Nanobody design against an Actinomycetes protein of peptidase inhibitor family I36

Target sequence: MLLATTATVGLGLAALPATAAPATGHTGVLNAGGACSSGNFCLYENSEYNENAGDHWRNLRASDKDFDNNNWRDAVGGDSGDGMNDETSSVKNRSGCTVALYQNADHKGDHTVFANGTYDAYLSNNKIGDNRASSAKFVC

Starting nanobody, numbered sequentially rather than by an antibody scheme: QVQLQESGGGLVQAGGSLRLSCAASGSDGIPEYMGWYRQAPGKQREFVAISQRHRNTLAGSVKGRFTISRDNAKNTVYLQMNSLEPEDTAVYYCNVFDSGDLYWGQGTQVTVSA

Backbone model:
Amino acid sequence: MLLATTATVGLGLAALPATAAPATGHTGVLNAGGACSSGNFCLYENSEYNENAGDHWRNLRASDKDFDNNNWRDAVGGDSGDGMNDETSSVKNRSGCTVALYQNADHKGDHTVFANGTYDAYLSNNKIGDNRASSAKFVC
Amino acid sequence: QVQLQESGGGLVQAGGSLRLSCAASGSDGIPEYMGWYRQAPGKQREFVAISQRHRNTLAGSVKGRFTISRDNAKNTVYLQMNSLEPEDTAVYYCNVFDSGDLYWGQGTQVTVSA
């Protein structure tokens, strides 16, 4: 049966069987800065997955055609009020799908493709470039 | 329409080596990436290695033991597996991303005996 788990899981005491098993290359623990729960494509405002600076992040579970419609989350998961378009510097792909990041909205412009299970600490080393991502397309 | 032909699997004793190959035909030029995933009995398919045009990425659990390489003239990706352990036993699947689509091979069994 279809199970779009649209369930909004409250944090806090979510000792749920977290899908937070260590990713390839991994973390043994979901840390502040750099954590990426299984099932997500995780975007970070700063390089190195925010591990050395900053706390703005966003998780995606499906394609998003226009990052202008989204704000970063702050360290505790709240709305930061800071728009995320053209501000992504690193990513982790634990989504189960291949994800393409595009420079322009609507999956247009230059792009870089991230296979499931891969990470990239410096988008500046990619065709898409640092602080350029405006949309994401999932290919499952 | 990309078609994948995998080879090189088999039975090997712990500490041994195997080399897997996957040839892609029907691609429109050089695929964006080619790589390997594996699935052990009762487990989810997991990432092993991907070769992209400008870099290779290996799973942490196989770094230092496995190497991925690619022959773009033949659109073929190789997985060299050294120092194999029983935990590496799985069906290994070739994976190719080309022209916006994701393609999977049929899988080849790798069995590592103690």
């Amino acid at each position: 049966m279809l199970l779009a788990t649209t369930a909004t899981v409250g944090l806090g005491l979510a000792a749920l069987p977290a899908t937070a098993a260590p990713a390839t290359g991994h973390t043994g623990v979901l840390n502040a800065g750099g954590a990426c729960s299984s099932g997500n494509f995780c975007l970070y405002e700063n390089s190195e997955y925010n591990e050395n600076a900053g706390d703005h992040w966003r998780n995606l579970r499906a394609s998003d055609k226009d990052f202008d419609n989204n704000n970063w989350r702050d360290a505790v998961g709240g709305d930061s009020g800071d728009g995320m378009n053209d501000e992504t510097s690193s990513v982790k792909n634990r989504s189960g799908c291949t994800v393409a990041l595009y420079q322009n909205a609507d999956h247009k412009g230059d792009h870089t493709v991230f296979a499931n299970g891969t990470y990239d600490a410096y988008l500046s080393n990619n065709k898409i470039g640092d602080n350029r991502a405006s949309s994401a397309k999932f290919v499952c | 329409q990309v078609q994948l032909q995998e080879s090189g699997g088999g039975l090997v004793q712990a500490g041994g080596s195997l080399r897997l190959s996957c040839a892609a035909s029907g691609s429109d030029g050089i695929p964006e990436y080619m790589g390997w995933y594996r699935q052990a009995p009762g487990k989810q398919r997991e990432f092993v290695a991907i070769s992209q045009r400008h870099r290779n990425t290996l799973a942490g659990s196989v770094k230092g033991r496995f190497t991925i390489s690619r022959d773009n003239a033949k659109n073929t990706v190789y997985l060299q597996m050294n120092s194999l352990e029983p935990e590496d036993t799985a069906v290994y699947y070739c994976n190719v991303f080309d022209s916006g689509d994701l393609y999977w091979g049929q899988g080849t069994q790798v069995t590592v005996s103690a």

All structures here were computed, so every effect on binding is a prediction rather than a measurement.

1. The first variant combined E32M and Y33R in CDR1 with L58V in CDR2, for a large predicted loss against the starting baseline. The binder's Glu32 had rested against target Val113. Its Tyr33 had lain against target Thr98, Val113 and Ala115 and hydrogen-bonded to Thr98, while its Leu58 had no consistent contact. The variant could not be placed reliably. A charged arginine may suit this largely nonpolar patch poorly, but the three mutations were not separated.

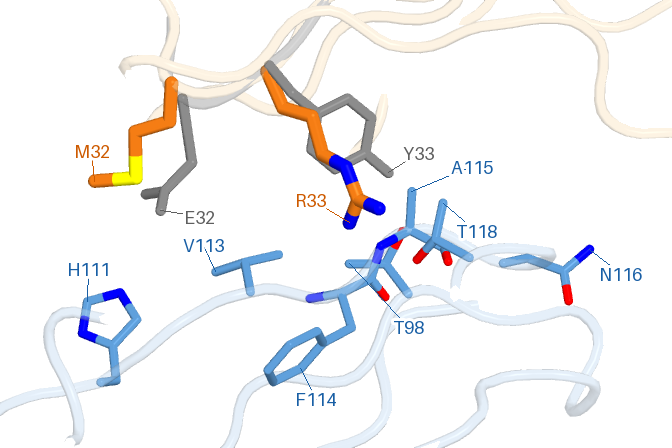
Y33R and E32M laid onto the earlier pose near target Thr98, Val113 and Ala115, with old side chains gray, new ones orange and target residues blue. Only one of the repeated predictions is pictured each time, with dashes for its possible hydrogen bonds; the text counts only contacts that most of the models share.

2. Y33F, A59S (CDR2) and F97L (CDR3) together left predicted binding about unchanged, and the baseline stayed. The binder's Phe33 kept tyrosine's packing but lacked the hydroxyl to bond with target Thr98. Binder Phe97 had touched target Thr98, Val113 and Val139, whereas the smaller leucine reached only Val113. Binder position 59 still had no regular partner. The pose shifted and binder Leu102 met target Cys140, perhaps offsetting the lost contacts.

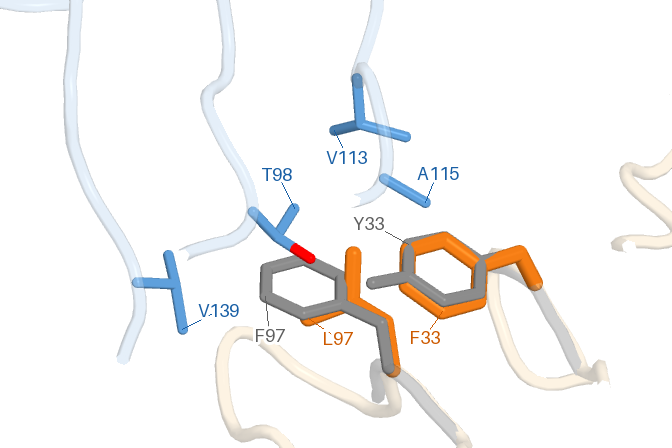
Y33F and F97L near target Thr98, Val113, Ala115 and Val139, with the old binder laid onto the new pose.

3. D101E in CDR3 gave a predicted gain and became the baseline. Neither aspartate nor the longer glutamate held a steady target contact, though neighboring binder Leu102 gained one with target Cys140. That contact had also appeared in variant 2 without a net benefit, so the contacts do not fully explain the result.

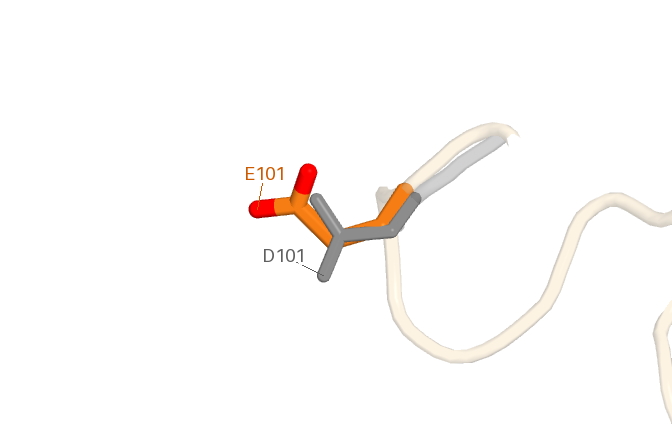
D101E, with no target residue close enough to be drawn.

4. With P31I in CDR1 and S99D in CDR3, the variant was expected to be a much weaker binder than the baseline. Neither original residue had a consistent target contact, and the new pose was uncertain. Removing a proline or adding a charge could have changed a loop's shape, but the contacts offer no explanation.

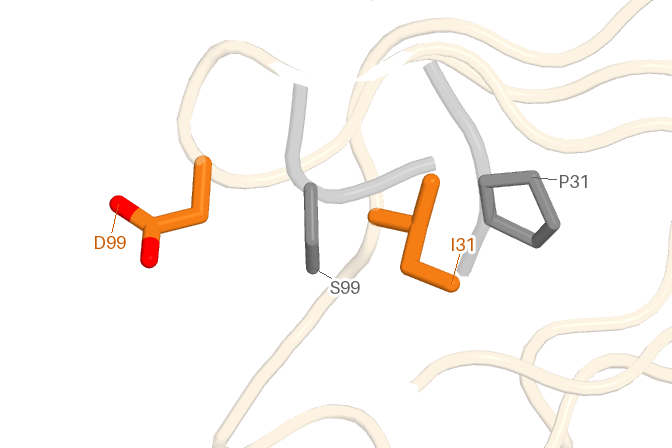
P31I and S99D, with no target residue near enough to show.

5. A large predicted loss followed T57Y in CDR2 with G100H and L102F in CDR3. The binder's Thr57 had grazed target Thr118, its Gly100 had grazed target Val139, and its Leu102 had nestled against target Thr98, Val139 and Cys140. No dependable pose emerged. All three mutations introduced rings close to the target, so crowding is plausible.

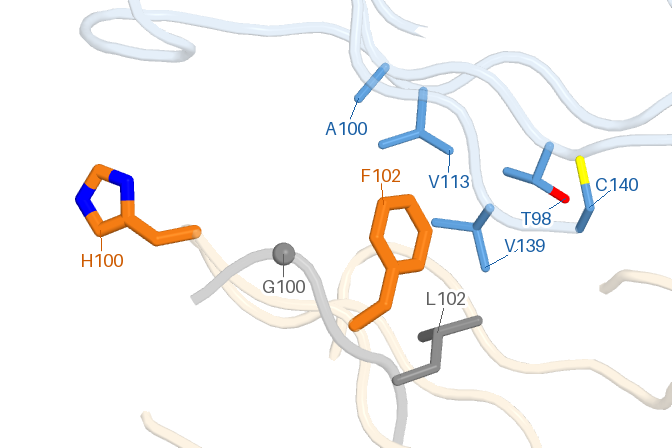
L102F and G100H beside target Thr98, Val139 and Cys140.

6. E32P alone produced a large predicted loss. The binder's Glu32 had leaned on target Val113, and the proline variant had no trustworthy placement. Proline restricts the backbone and removes its amide hydrogen. Directly after binder Pro31, it may have distorted CDR1 and displaced the adjacent Tyr33.

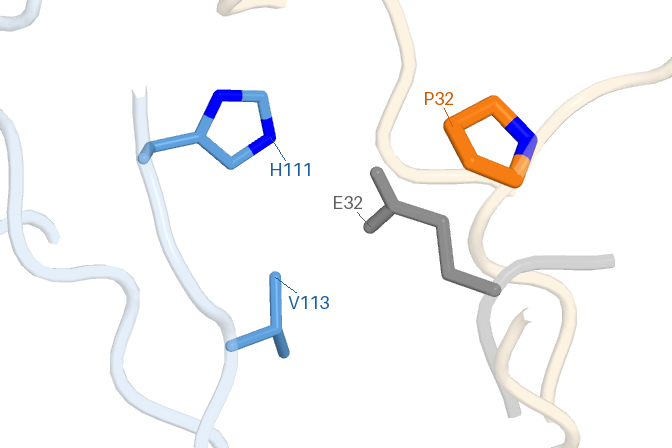
E32P near target His111 and Val113.

7. Pairing R55I in CDR2 with S99D made for a far weaker expected binder. The binder's Arg55 had formed a salt bridge with target Asp120 and a hydrogen bond with target Asn126. Isoleucine can supply neither, and the complex was not modeled with confidence. However, S99D had also been in variant 4, so the loss cannot be assigned to R55I alone.

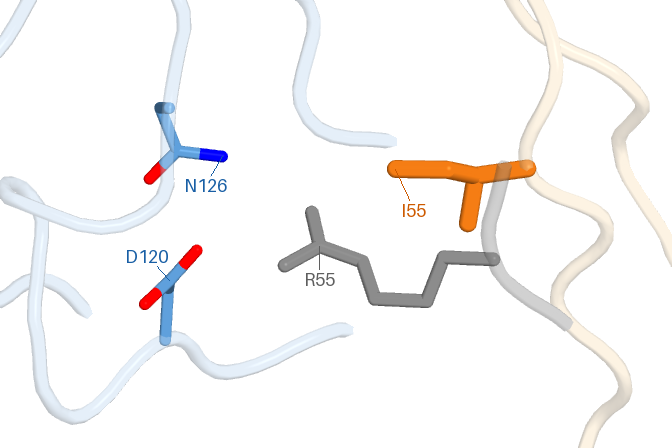
R55I beside target Asp120 and Asn126.

8. E32L, G100R and L102M together brought a large predicted loss. The original binder residues had met target Val113 (Glu32), Val139 (Gly100, lightly) and the Thr98, Val139 and Cys140 patch (Leu102). Afterward the binding position was unclear. Leucine and methionine can suit nonpolar surfaces, but arginine demands far more room than glycine and may have disturbed CDR3.

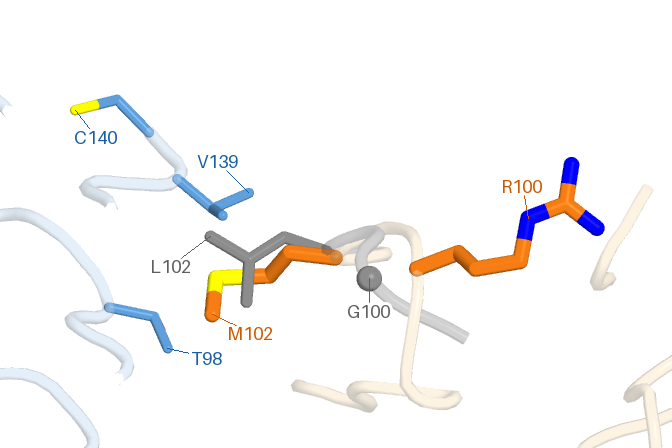
L102M and G100R laid onto the earlier pose near target Thr98, Val139 and Cys140.

9. The variant carrying P31I, R53D and R55K was expected to be a stronger binder and became the baseline. In CDR2, binder Arg53 had lacked a steady partner, whereas Asp53 lay against target Lys127, whose positive charge plausibly favors an acid. Binder Lys55 kept arginine's charge but only brushed target Asp120, Asn125 and Asn126. Binder position 31 remained without a stable contact.

The pose also shifted. The binder's framework Tyr37 gained packing against target Ala115, and its Gln52 against target Thr112 and Val113, while its Tyr33 let go of target Thr98 and Ala115. No mutation can be credited individually, but P31I, also in variant 4, was evidently tolerated in this combination.

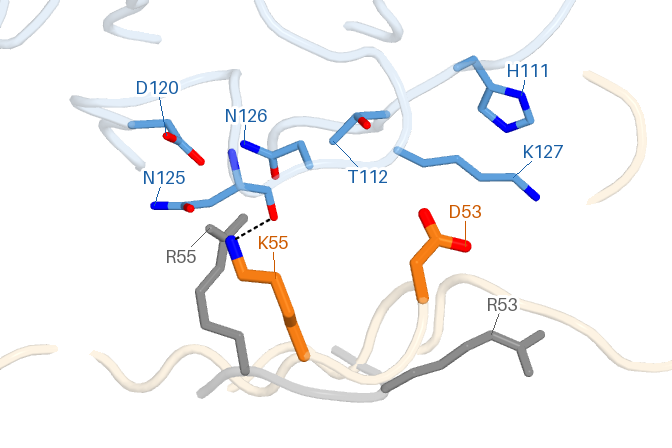
R55K and R53D near target Asp120, Asn125, Asn126 and Lys127.

10. Y33G, D53E and K55R led to a large predicted loss against this new baseline, with no reliable pose. Glycine removed the binder ring that had covered target Val113. The other mutations preserved charge but lengthened the side chains facing target Lys127 and Asp120. Since arginine had served at binder position 55 before, the missing ring is a reasonable suspect, though it was not tested alone.

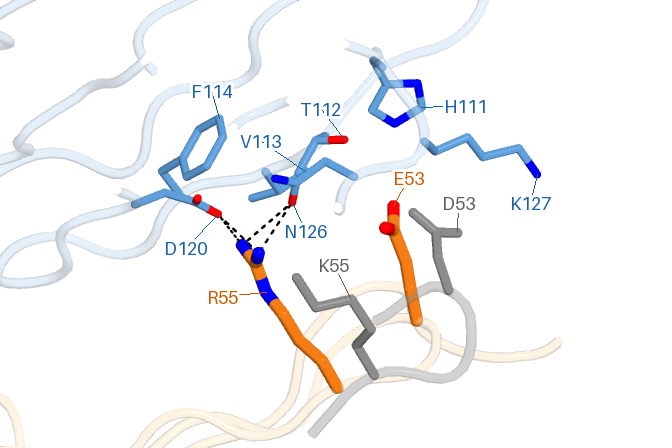
K55R and D53E near target Asp120, Asn126 and Lys127.

11. Much weaker binding was expected from Y33I, F97V and G100S. In the baseline, binder Tyr33 touched target Val113, binder Phe97 lay against target Ala100, His111 and Val113, and binder Gly100 made a backbone hydrogen bond to target Lys137. The variant's placement was doubtful. Isoleucine and valine are nonpolar but may not fill the space of two aromatic rings, and serine allows fewer backbone shapes than glycine.

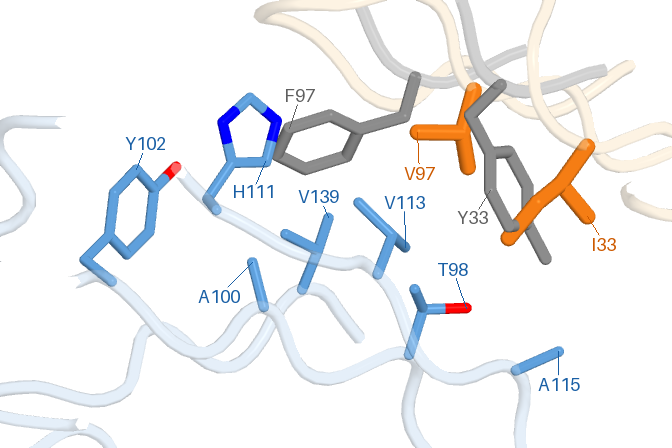
F97V and Y33I near target Ala100, His111 and Val113.

12. Combining Y33G, F97H and G100D gave a large predicted loss and left the pose unresolved. Both binder rings over target Val113 were affected, one removed and the other made smaller and more polar. Aspartate might seem a good partner for target Lys137, but binder Gly100 had reached that residue through its backbone, an arrangement a side chain could upset.

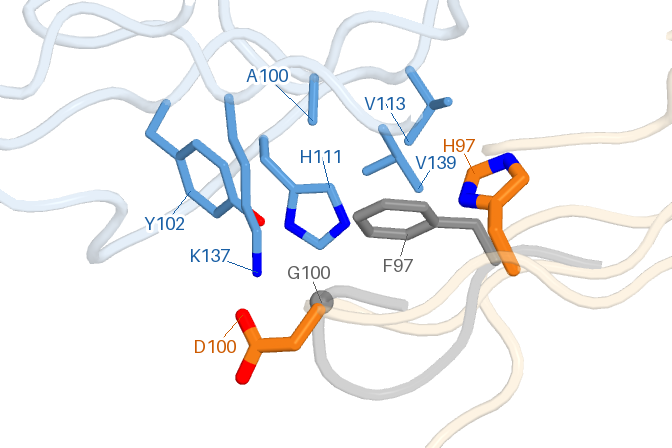
F97H and G100D laid onto the earlier pose near target His111, Val113 and Lys137.

13. With Q52R, F97L and G100K, the expected binder was far weaker and could not be positioned with confidence. The binder's Gln52 had rested against target Thr112 and Val113 and hydrogen-bonded to the Val113 backbone, a fit that the longer arginine may not reproduce. Binder Lys100 could have repelled target Lys137. F97L shrank the side chain facing target Ala100, His111 and Val113, although variant 2 had tolerated it in another context.

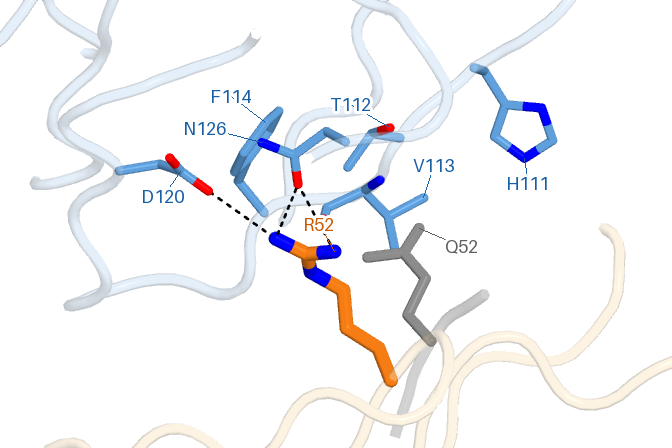
Q52R near target Thr112 and Val113.

14. H54G and N56L in CDR2 yielded a predicted gain, and both entered the baseline. Neither position had a lasting target contact before or after, so direct contacts do not account for the result. They flank binder Lys55 and may have helped the loop adopt a favorable shape.

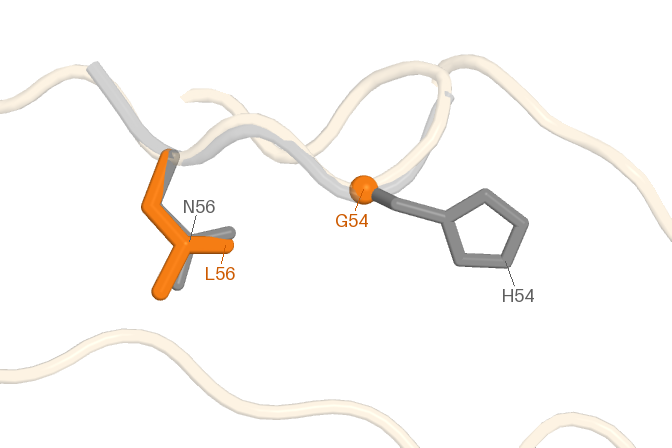
H54G and N56L, with no target residue within drawing range.

15. F97L, G100P and L102D resulted in a large predicted loss, with no credible pose. Leucine replaced the binder ring lying against target Ala100, His111 and Val113. Proline constrained the binder backbone that had bonded to target Lys137, and aspartate put a charge where binder Leu102 had covered target Thr98 and Val139. Any of these could have unsettled CDR3.

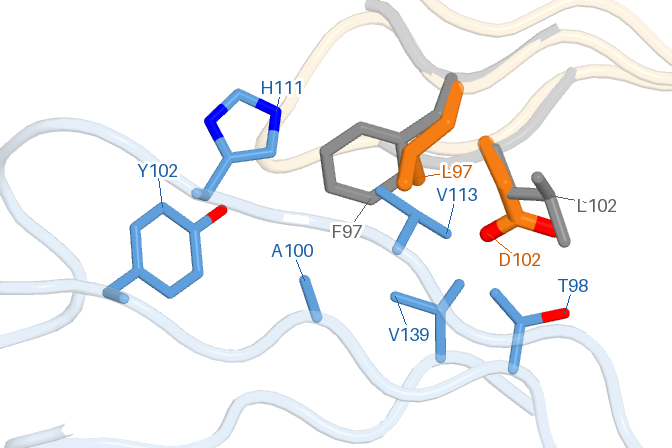
F97L and L102D laid onto the earlier pose near target Thr98, His111, Val113 and Val139.

The best design was variant 14, which carried P31I, R53D, H54G, R55K, N56L and D101E. It was expected to be a much stronger binder than the starting nanobody, although its modeled interface was only moderately certain.

Final sequence: QVQLQESGGGLVQAGGSLRLSCAASGSDGIIEYMGWYRQAPGKQREFVAISQDGKLTLAGSVKGRFTISRDNAKNTVYLQMNSLEPEDTAVYYCNVFDSGELYWGQGTQVTVSA

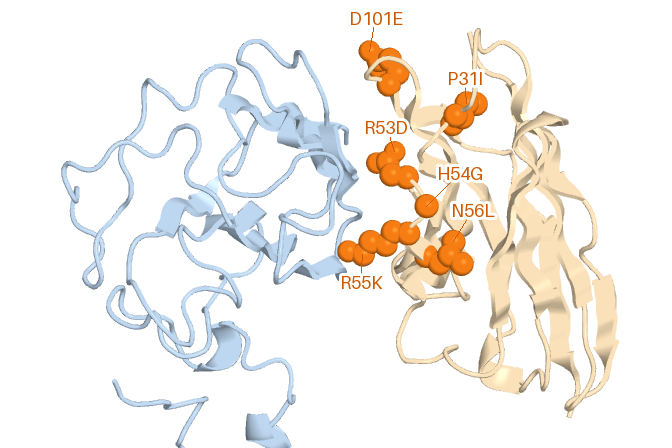
The whole final complex, with the target pale blue, the binder pale orange and side chains that differ from the start as orange spheres.

For this target, the predictions favor nonpolar coverage of the strands around target Val113. Binder Tyr33 and Phe97 both met that residue, and Phe97 also reached target Ala100 and His111. Aromatic rings are the safest choice at both, although phenylalanine at 33 with leucine at 97 was tolerated early on. Binder Gln52 added a hydrogen bond to the target's Val113 backbone, and binder Leu102 covered target Thr98 and Val139. Framework Tyr37 and Phe47, never varied, lay against target Ala115 and Thr118.

Around this patch, the predictions favor complementary charges. In the final model, binder Lys55 and Glu101 formed salt bridges with target Asp120 and Lys137, respectively, and binder Asp53 sat against target Lys127. Glycine appears preferable at binder position 100, where the backbone bonded to target Lys137, and the pair Gly54 and Leu56 is worth keeping despite its lack of steady contacts.

The clearest thing to avoid is proline at binder position 32. Large predicted losses also accompanied every nonaromatic residue at 33, every replacement of Gly100 or Leu102, aspartate at 99, and removal of the positive charge at 55. Those mutations always came with others, so they are cautions rather than established causes.